# Minibinder variants against a Streptomyces SsgA family regulator

Target, an SsgA family sporulation/cell division regulator from Streptomyces: MEHLVDAEILMDFLADDLEYPIPVRMLYHGCDPLAVRLTFALPGDTPVTWYVARELLLEGLLRPAGEGDVRVLPAQSRHPDAVLIHIRVCEEEALFRSSAPPLLAFLDRTGMVVPVGREDLHPCFQEHLDDELDAIIRTSL

Starting design, a 67-residue minibinder: SWKELLKAAAKYFGITKPEILEELREEFEEFLKENGGEITLEDFKEFFQKAFKRMFKRYNLDYPPNR

Folding the sequences together gives this model.
């Protein structure tokens, strides 16, 4: 029974009026069903890992999404069927552009592991959350 | 004690920005009112998990899986 989804696609890293194709590894575990782990292989540096809410990626494929440090929205005009991913760290912003079809295909595979909206029903996830909250309760009492 | 527990859980789960934390506190106060001011630990856990999931998506909270 598969609980892991792993894919790698090229995205465009948009910096200083330049575009750099970079590999981005996408990883999803059913035991952590809310988030996708994205690892960006940035030019000349150590890969950087970001956790992005799965539903944020799904919503951003259709319309602008996000009210925090990560925003996802459909790209316009020159890049039909693409999405933009904005990641804000402190006062800096990183901008990436992904083709929508391979991203959507990855997200569909994650839905086969844990359907969107049914994350609460996954036994591993519930056990993980309960354990963390129980630990906090014990140290607060 | 519920307020202190809520604050500790919020911190651990990445609800640290003041405006987001205030939103959580307001929701919890409404939850307490709906339950007559008395809840169980199970009620608290259920409330918190629902709030966390909603806020994680909306704000992309700084809470990596499998800390």
């Amino acid at each position: 029974m598969e609980h892991l989804v792993d894919a790698e696609i090229l995205m465009d890293f948009l910096a200083d009026d330049l575009e750099y194709p970079i590999p981005v590894r996408m990883l999803y575990h059913g035991c952590d069903p809310l988030a996708v782990r994205l690892t960006f292989a940035l030019p000349g540096d150590t890969p950087v890992t970001w956790y992005v809410a799965r539903e944020l990626l799904l919503e951003g494929l259709l319309r602008p999404a996000g009210e925090g440090d990560v925003r996802v929205l459909p790209a316009q005009s020159r890049h039909p069927d693409a999405v933009l991913i904005h990641i804000r760290v402190c006062e800096e912003e990183a901008l990436f552009r992904s083709s929508a079809p391979p991203l959507l295909a990855f997200l569909d595979r994650t839905g086969m592991v844990v359907p969107v909206g049914r994350e609460d029903l996954h036994p591993c996830f519930q056990e993980h959350l309960d354990d963390e909250l129980d630990a906090i309760i014990r140290t607060s009492l | 004690s519920w307020k202190e527990l809520l604050k500790a859980a919020a911190k651990y789960f990445g609800i640290t920005k003041p405006e987001i934390l205030e939103e959580l506190r307001e929701e919890f106060e409404e939850f307490l009112k709906e339950n007559g001011g008395e809840i169980t630990l199970e009620d608290f856990k259920e409330f918190f998990q629902k709030a966390f999931k909603r806020m994680f998506k909306r704000y992309n909270l700084d809470y990596p899986p499998n800390r």

The site includes a target helix that presents hydrophobic Leu129, Leu133, Ile136 and Ile137 beside acidic Asp130, Glu132 and Asp134. It continues across target Leu34 and Phe125 to a strand carrying Tyr51, with further acids at Asp32, Glu55, Glu67, Asp69 and Asp120. The binder covers this surface mainly with helix 3, supported by helix 1 and its C-terminal loop.

All structures and binding effects here are model predictions, and experiments might show otherwise. Each round mutates the incumbent, the best design so far, and is compared with it.

## Round 1: Q49N/R58Y

Q49N/R58Y is inferior by the score, and the starting design stays. Binder Gln49 hydrogen-bonds to target Gln126 and Asp130, while Arg58 pairs with target Glu67. A shorter amide and an uncharged ring could weaken these links, but the mutant cannot be placed reliably enough to tell.

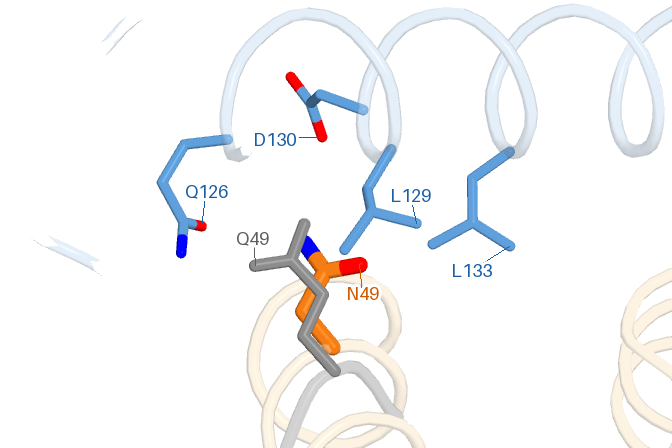
Q49N near target Gln126, Leu129, Asp130 and Leu133, with the old side chain gray, the new one orange and target residues blue. These views use one predicted model apiece and draw its polar contacts as dashes; the text counts only contacts that most of the models share.

## Round 2: K45F/R58H

K45F/R58H scores about level with the incumbent and is not kept. The binder shifts, and position 45 trades salt bridges to target Asp130 and Asp134 for packing against Leu121, His122 and Phe125. Binder His58 makes backbone hydrogen bonds to target Glu67 and Gly68 but lacks the arginine's salt bridge. Gains and losses may cancel.

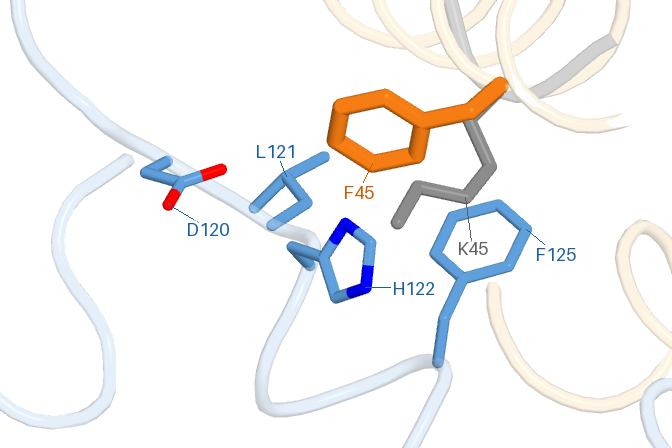
K45F near target Leu121, His122 and Phe125, with the old binder laid onto the new pose.

## Round 3: K53I

K53I is expected to enhance affinity greatly and becomes the incumbent. Isoleucine keeps the lysine's packing against target Leu34, Asp120 and Phe125 while giving up the salt bridge to Asp120. A branched hydrocarbon probably suits this largely hydrophobic patch better than a charge that is costly to strip of water. Elsewhere, binder Phe52 gains contact with target Leu129, binder Lys57 exchanges target Glu59 for Glu119, and binder Arg67 pairs with target Asp32.

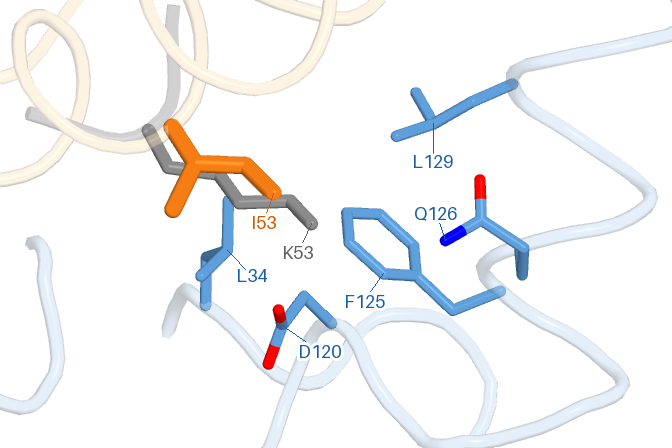
K53I among target Leu34, Asp120, Phe125 and Leu129.

## Round 4: I53V/Y63H

The I53V/Y63H variant is expected to be a much weaker binder and is dropped. The smaller valine no longer reaches target Asp120, and binder Phe52 loses target Leu129. Position 63 leaves target Glu132 for Asp32 and Tyr51. An underfilled patch is plausible, though either mutation could be responsible.

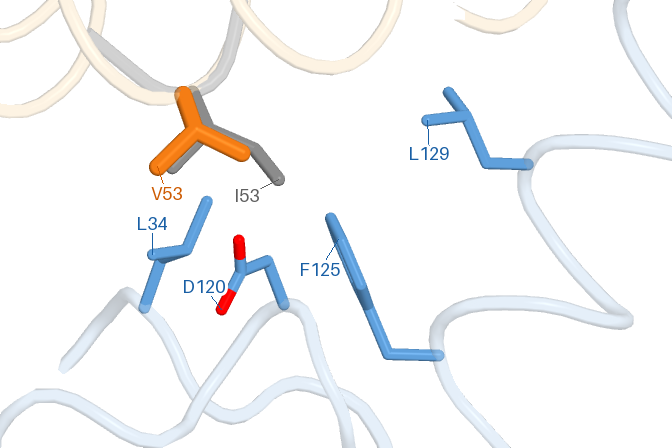
I53V beside target Leu34, Asp120 and Phe125.

## Round 5: L5N/R67F

By the score, L5N/R67F is far inferior, so the incumbent stands. Binder Asn5 hydrogen-bonds to target Ser140 but loses the leucine's contact with Ile136. Binder Phe67 rests against target Asp32, where arginine formed a salt bridge, and no longer touches Tyr51. Both replacements appear less suited to their neighbors.

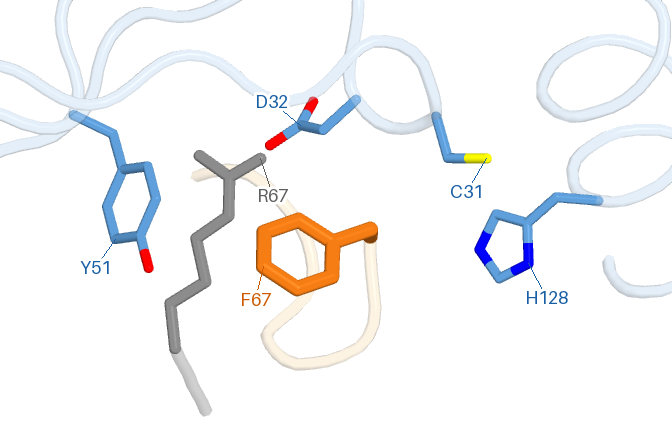
R67F near target Asp32 and Tyr51, with the old binder superposed on the new pose.

## Round 6: K45Y

K45Y is expected to reduce affinity sharply and is set aside. Tyrosine still lies against target Leu133 and Ile137, but a hydrogen bond to Asp134 replaces the salt bridges to Asp130 and Asp134. In this pose, the acidic pair seems to prefer a positive partner.

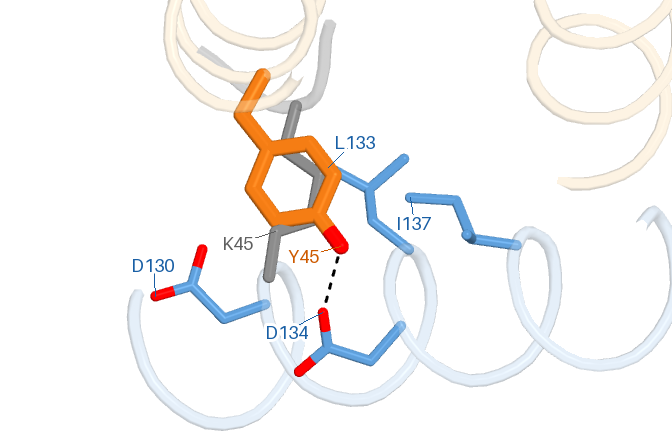
K45Y facing target Asp130, Leu133, Asp134 and Ile137.

## Round 7: I53M/K57R

A weaker binder is expected from I53M/K57R, which is not carried forward. Methionine retains target Leu34 but loses Asp120 and Phe125. Binder Arg57 keeps the salt bridge to target Glu55 and loses that to Glu119. Either loss could account for the result.

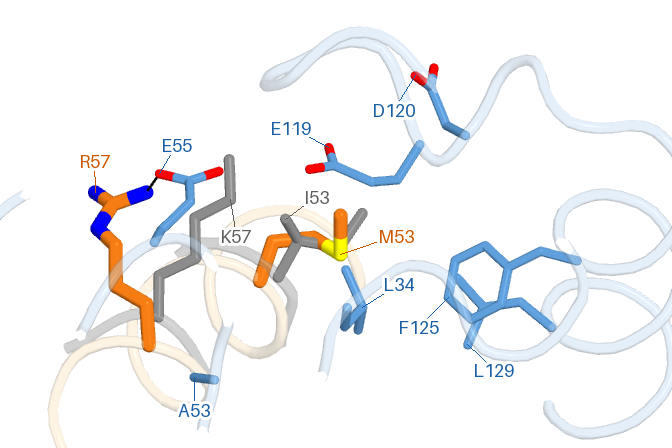
I53M and K57R with target Leu34, Glu55, Glu119, Asp120 and Phe125.

## Round 8: K45Y/R67N

K45Y/R67N is far inferior by the score and is discarded. It removes the positive charges that paired with target Asp130, Asp134 and Asp32. The new arrangement is too uncertain to interpret, although the outcome agrees with K45Y alone.

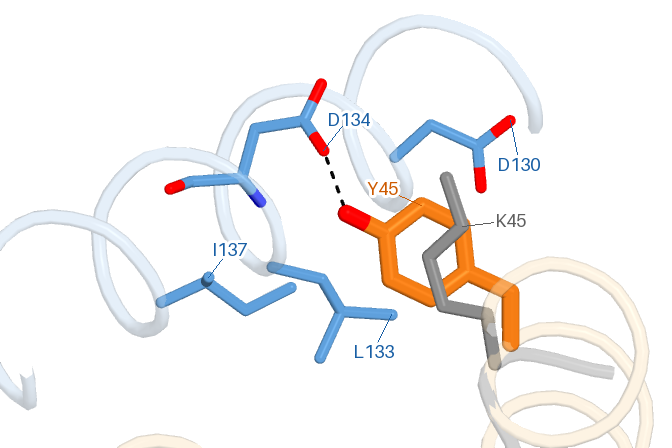
K45Y alongside target Asp130, Leu133, Asp134 and Ile137.

## Round 9: Y12E/Q49K

Y12E/Q49K is superior by the score, and both mutations are carried forward. Binder Lys49 preserves packing against target Leu129 and Leu133, adding a salt bridge to Asp130 and a hydrogen bond to Gln126. Binder Glu12 still touches target Ile136 but loses the tyrosine's hydrogen bond to Glu132. The contacts suggest that the lysine helps, but neither mutation is tested alone.

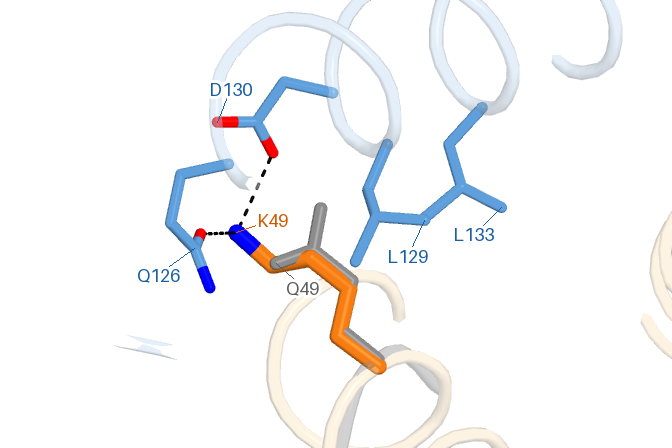
Q49K against target Gln126, Leu129, Asp130 and Leu133.

## Round 10: A9S/F52I

With A9S/F52I, affinity is expected to fall steeply, and the incumbent remains. Binder Ser9, like alanine, only grazes target Leu133 and Ile136. Binder Ile52 has no persistent target contact, whereas phenylalanine reached target Leu129. Losing that ring may matter, as may serine's lower preference for helices.

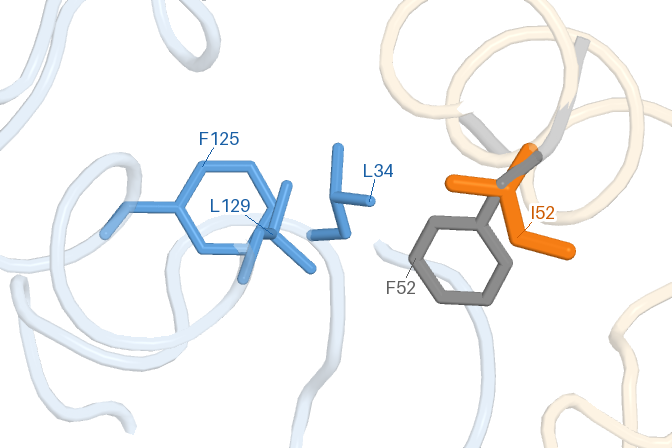
F52I near target Leu34, Phe125 and Leu129.

## Round 11: K49N/I53W

K49N/I53W is expected to give a much weaker binder and is rejected. Binder Asn49 loses the links to target Gln126 and Asp130 and scarcely reaches Leu133. Binder Trp53 contacts target Leu34 and Phe125 but not Asp120. Salt bridges from binder Lys45 to target Asp130 and binder Lys57 to target Glu119 also disappear, perhaps because helix 3 sits less snugly.

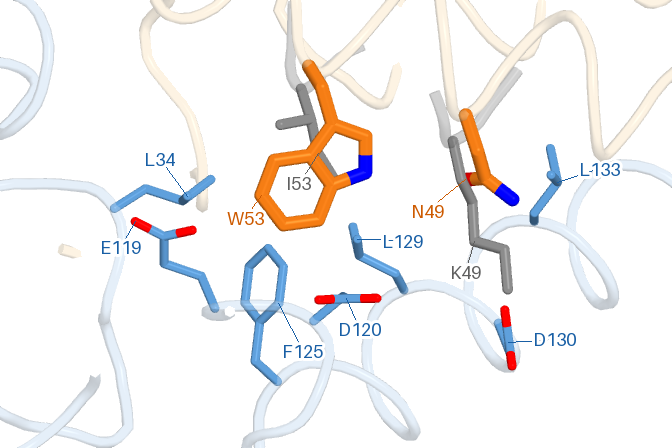
K49N and I53W with target Leu34, Phe125, Asp130 and Leu133.

## Round 12: A9I/K17R

A9I/K17R is inferior by the score and is not adopted. Binder Ile9 packs against target Leu133 and Ile136 more fully than alanine, but binder Phe13 loses target Leu129. Despite keeping the charge, binder Arg17 loses the salt bridge to target Asp69. The added packing apparently does not compensate.

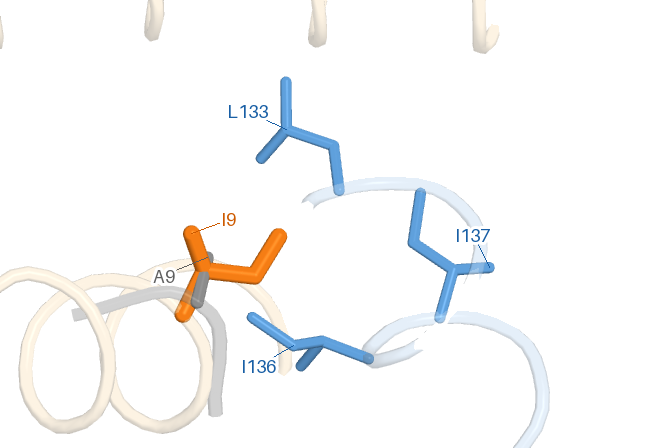
A9I beside target Leu133, Ile136 and Ile137.

## Round 13: I53W/R58P

Reduced affinity is expected for I53W/R58P, leaving the incumbent in place. In a shifted pose, binder Trp53 keeps the isoleucine's partners and hydrogen-bonds to target Asp120. Binder Pro58, however, loses all the arginine's contacts with target Glu67. Proline lacks both a charge and a backbone NH, and may distort the end of helix 3.

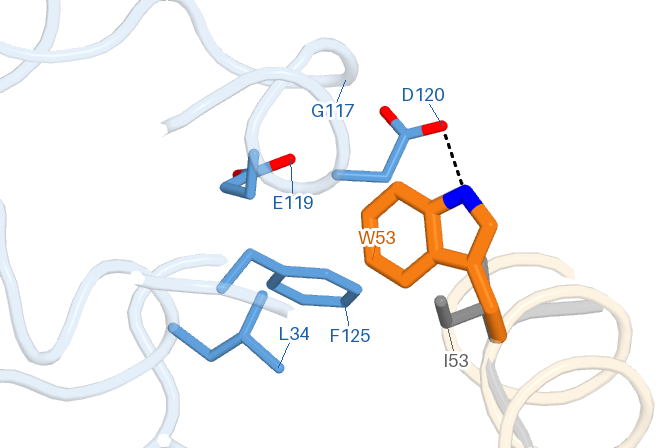
I53W near target Leu34, Glu119, Asp120 and Phe125, with the old binder overlaid on the new pose.

## Round 14: L41D/Y63W

The L41D/Y63W variant is expected to be a stronger binder and takes over as incumbent. Binder Trp63 replaces a hydrogen bond to target His128 with packing across Phe125, His128 and Leu129. Binder Asp41 touches target Ile137, as leucine did, and binder Leu5 gains target Ile136. The broad indole plausibly covers more hydrophobic surface, though its effect is not separated from that of L41D.

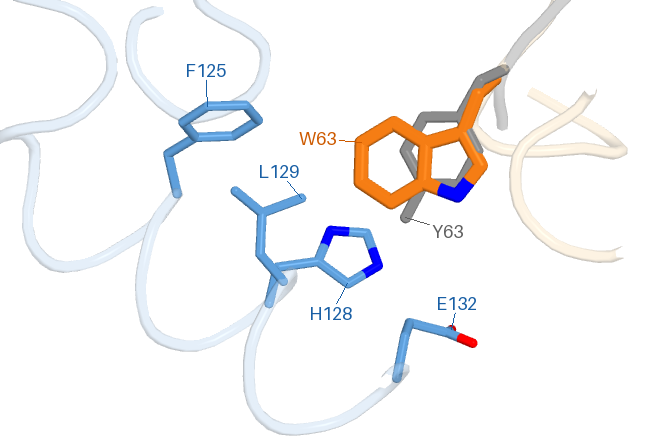
Y63W with target Phe125, His128, Leu129 and Glu132.

## Round 15: K45M

K45M is expected to reduce affinity, so lysine stays. Methionine touches the same target residues, Asp130, Leu133, Asp134 and Ile137, but forms no salt bridges. Because the two side chains are similar in shape, the result points to the value of the charge.

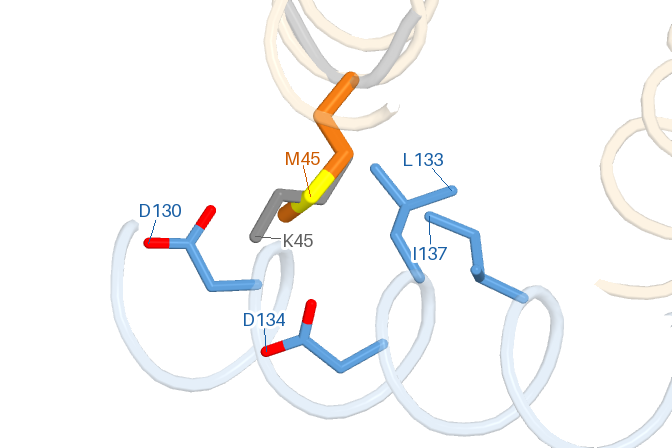
K45M against target Asp130, Leu133, Asp134 and Ile137.

## Round 16: Y59H/R67I

Y59H/R67I is far inferior by the score and is dropped. Binder His59 hardly reaches target Glu67, against which tyrosine packed, and binder Arg58 loses its backbone hydrogen bond there. Binder Ile67 gives up target Asp32 and Tyr51. Binder Asp62 also comes close to target Asp69, which may add repulsion.

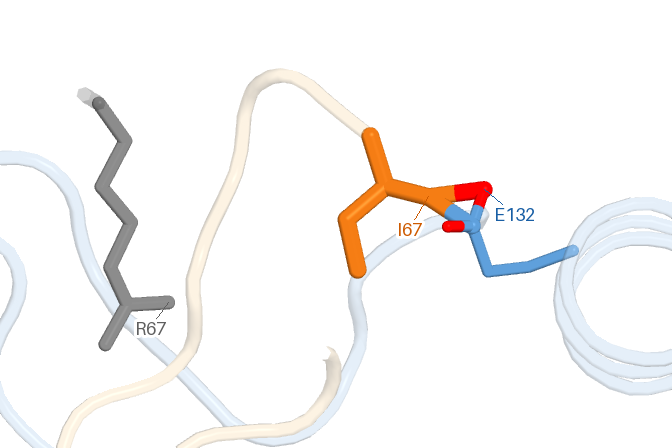
R67I near target Glu132, with the old binder laid onto the new pose.

## Round 17: D41I/I53K

A much weaker binder is expected from D41I/I53K, and the incumbent holds. Position 41 keeps its contact with target Ile137. Binder Lys53 regains the salt bridge to target Asp120 but lacks the packing against Leu34 and Phe125, while binder Lys57 leaves target Glu55 and Glu119 for Glu59. This is consistent with round 3.

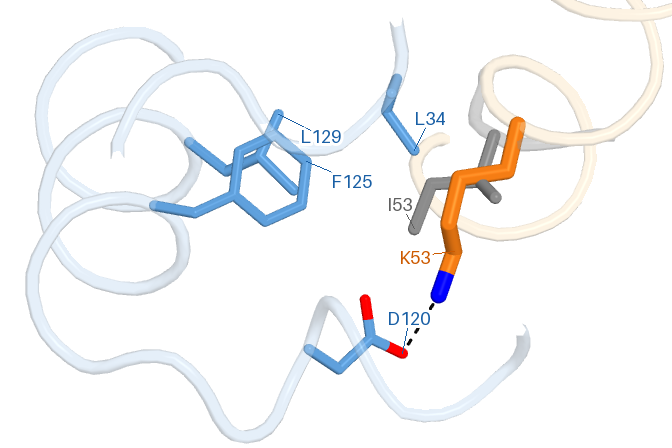
I53K among target Leu34, Asp120, Phe125 and Leu129.

## Round 18: Y59L

Y59L leaves predicted affinity essentially unchanged, and tyrosine is retained. Leucine rests against target Glu67 as tyrosine does, suggesting that this contact does not require an aromatic ring.

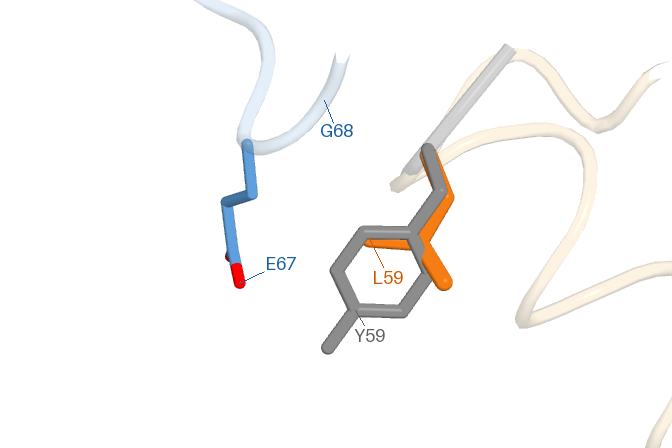
Y59L beside target Glu67 and Gly68.

## Final design: Y12E/L41D/Q49K/K53I/Y63W

The best design overall is the incumbent from round 14, which is far superior to the start by the score and has a confidently predicted interface.

Final sequence: SWKELLKAAAKEFGITKPEILEELREEFEEFLKENGGEITDEDFKEFFKKAFIRMFKRYNLDWPPNR

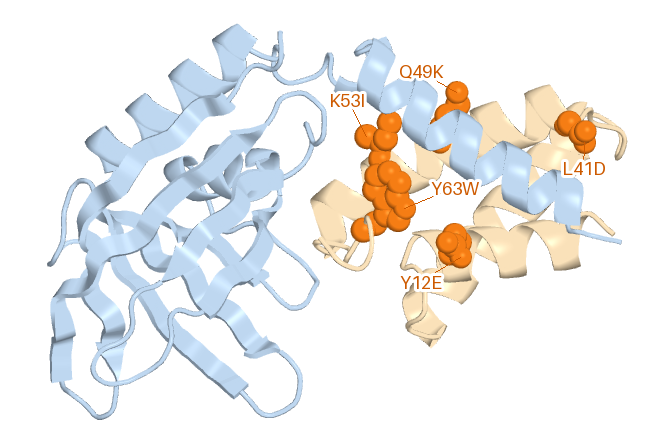
The final complex, with the target pale blue, the binder pale orange and side chains that differ from the start as orange spheres.

## What this target wants from a binder

The predictions favor a helix with hydrophobic side chains on the target's nonpolar patches and positive ones at the surrounding acids. The clearest preference is for binder Ile53 over lysine against target Leu34 and Phe125. Variants with valine, methionine or tryptophan there also rank lower, though each carries a second mutation. Binder Leu5, Phe13, Phe48, Phe52 and Phe56 extend the packing, and Asn60 hydrogen-bonds to the target strand's backbone.

Binder Lys45 is favored opposite target Asp130 and Asp134, while binder Lys17, Lys49, Lys57, Arg58 and Arg67 supply the other salt bridges. Lysine at binder position 49 and a large aromatic at 63 are supported only together with Glu12 and Asp41, respectively. Position 59 accepts tyrosine or leucine.

The predictions disfavor neutralizing binder Lys45, a change that breaks even only in a double mutant with a shifted pose. With less certainty, since the mutations come in pairs, they also argue against shortening position 49, removing the ring at 52, placing proline at 58 or losing the positive charge at 67.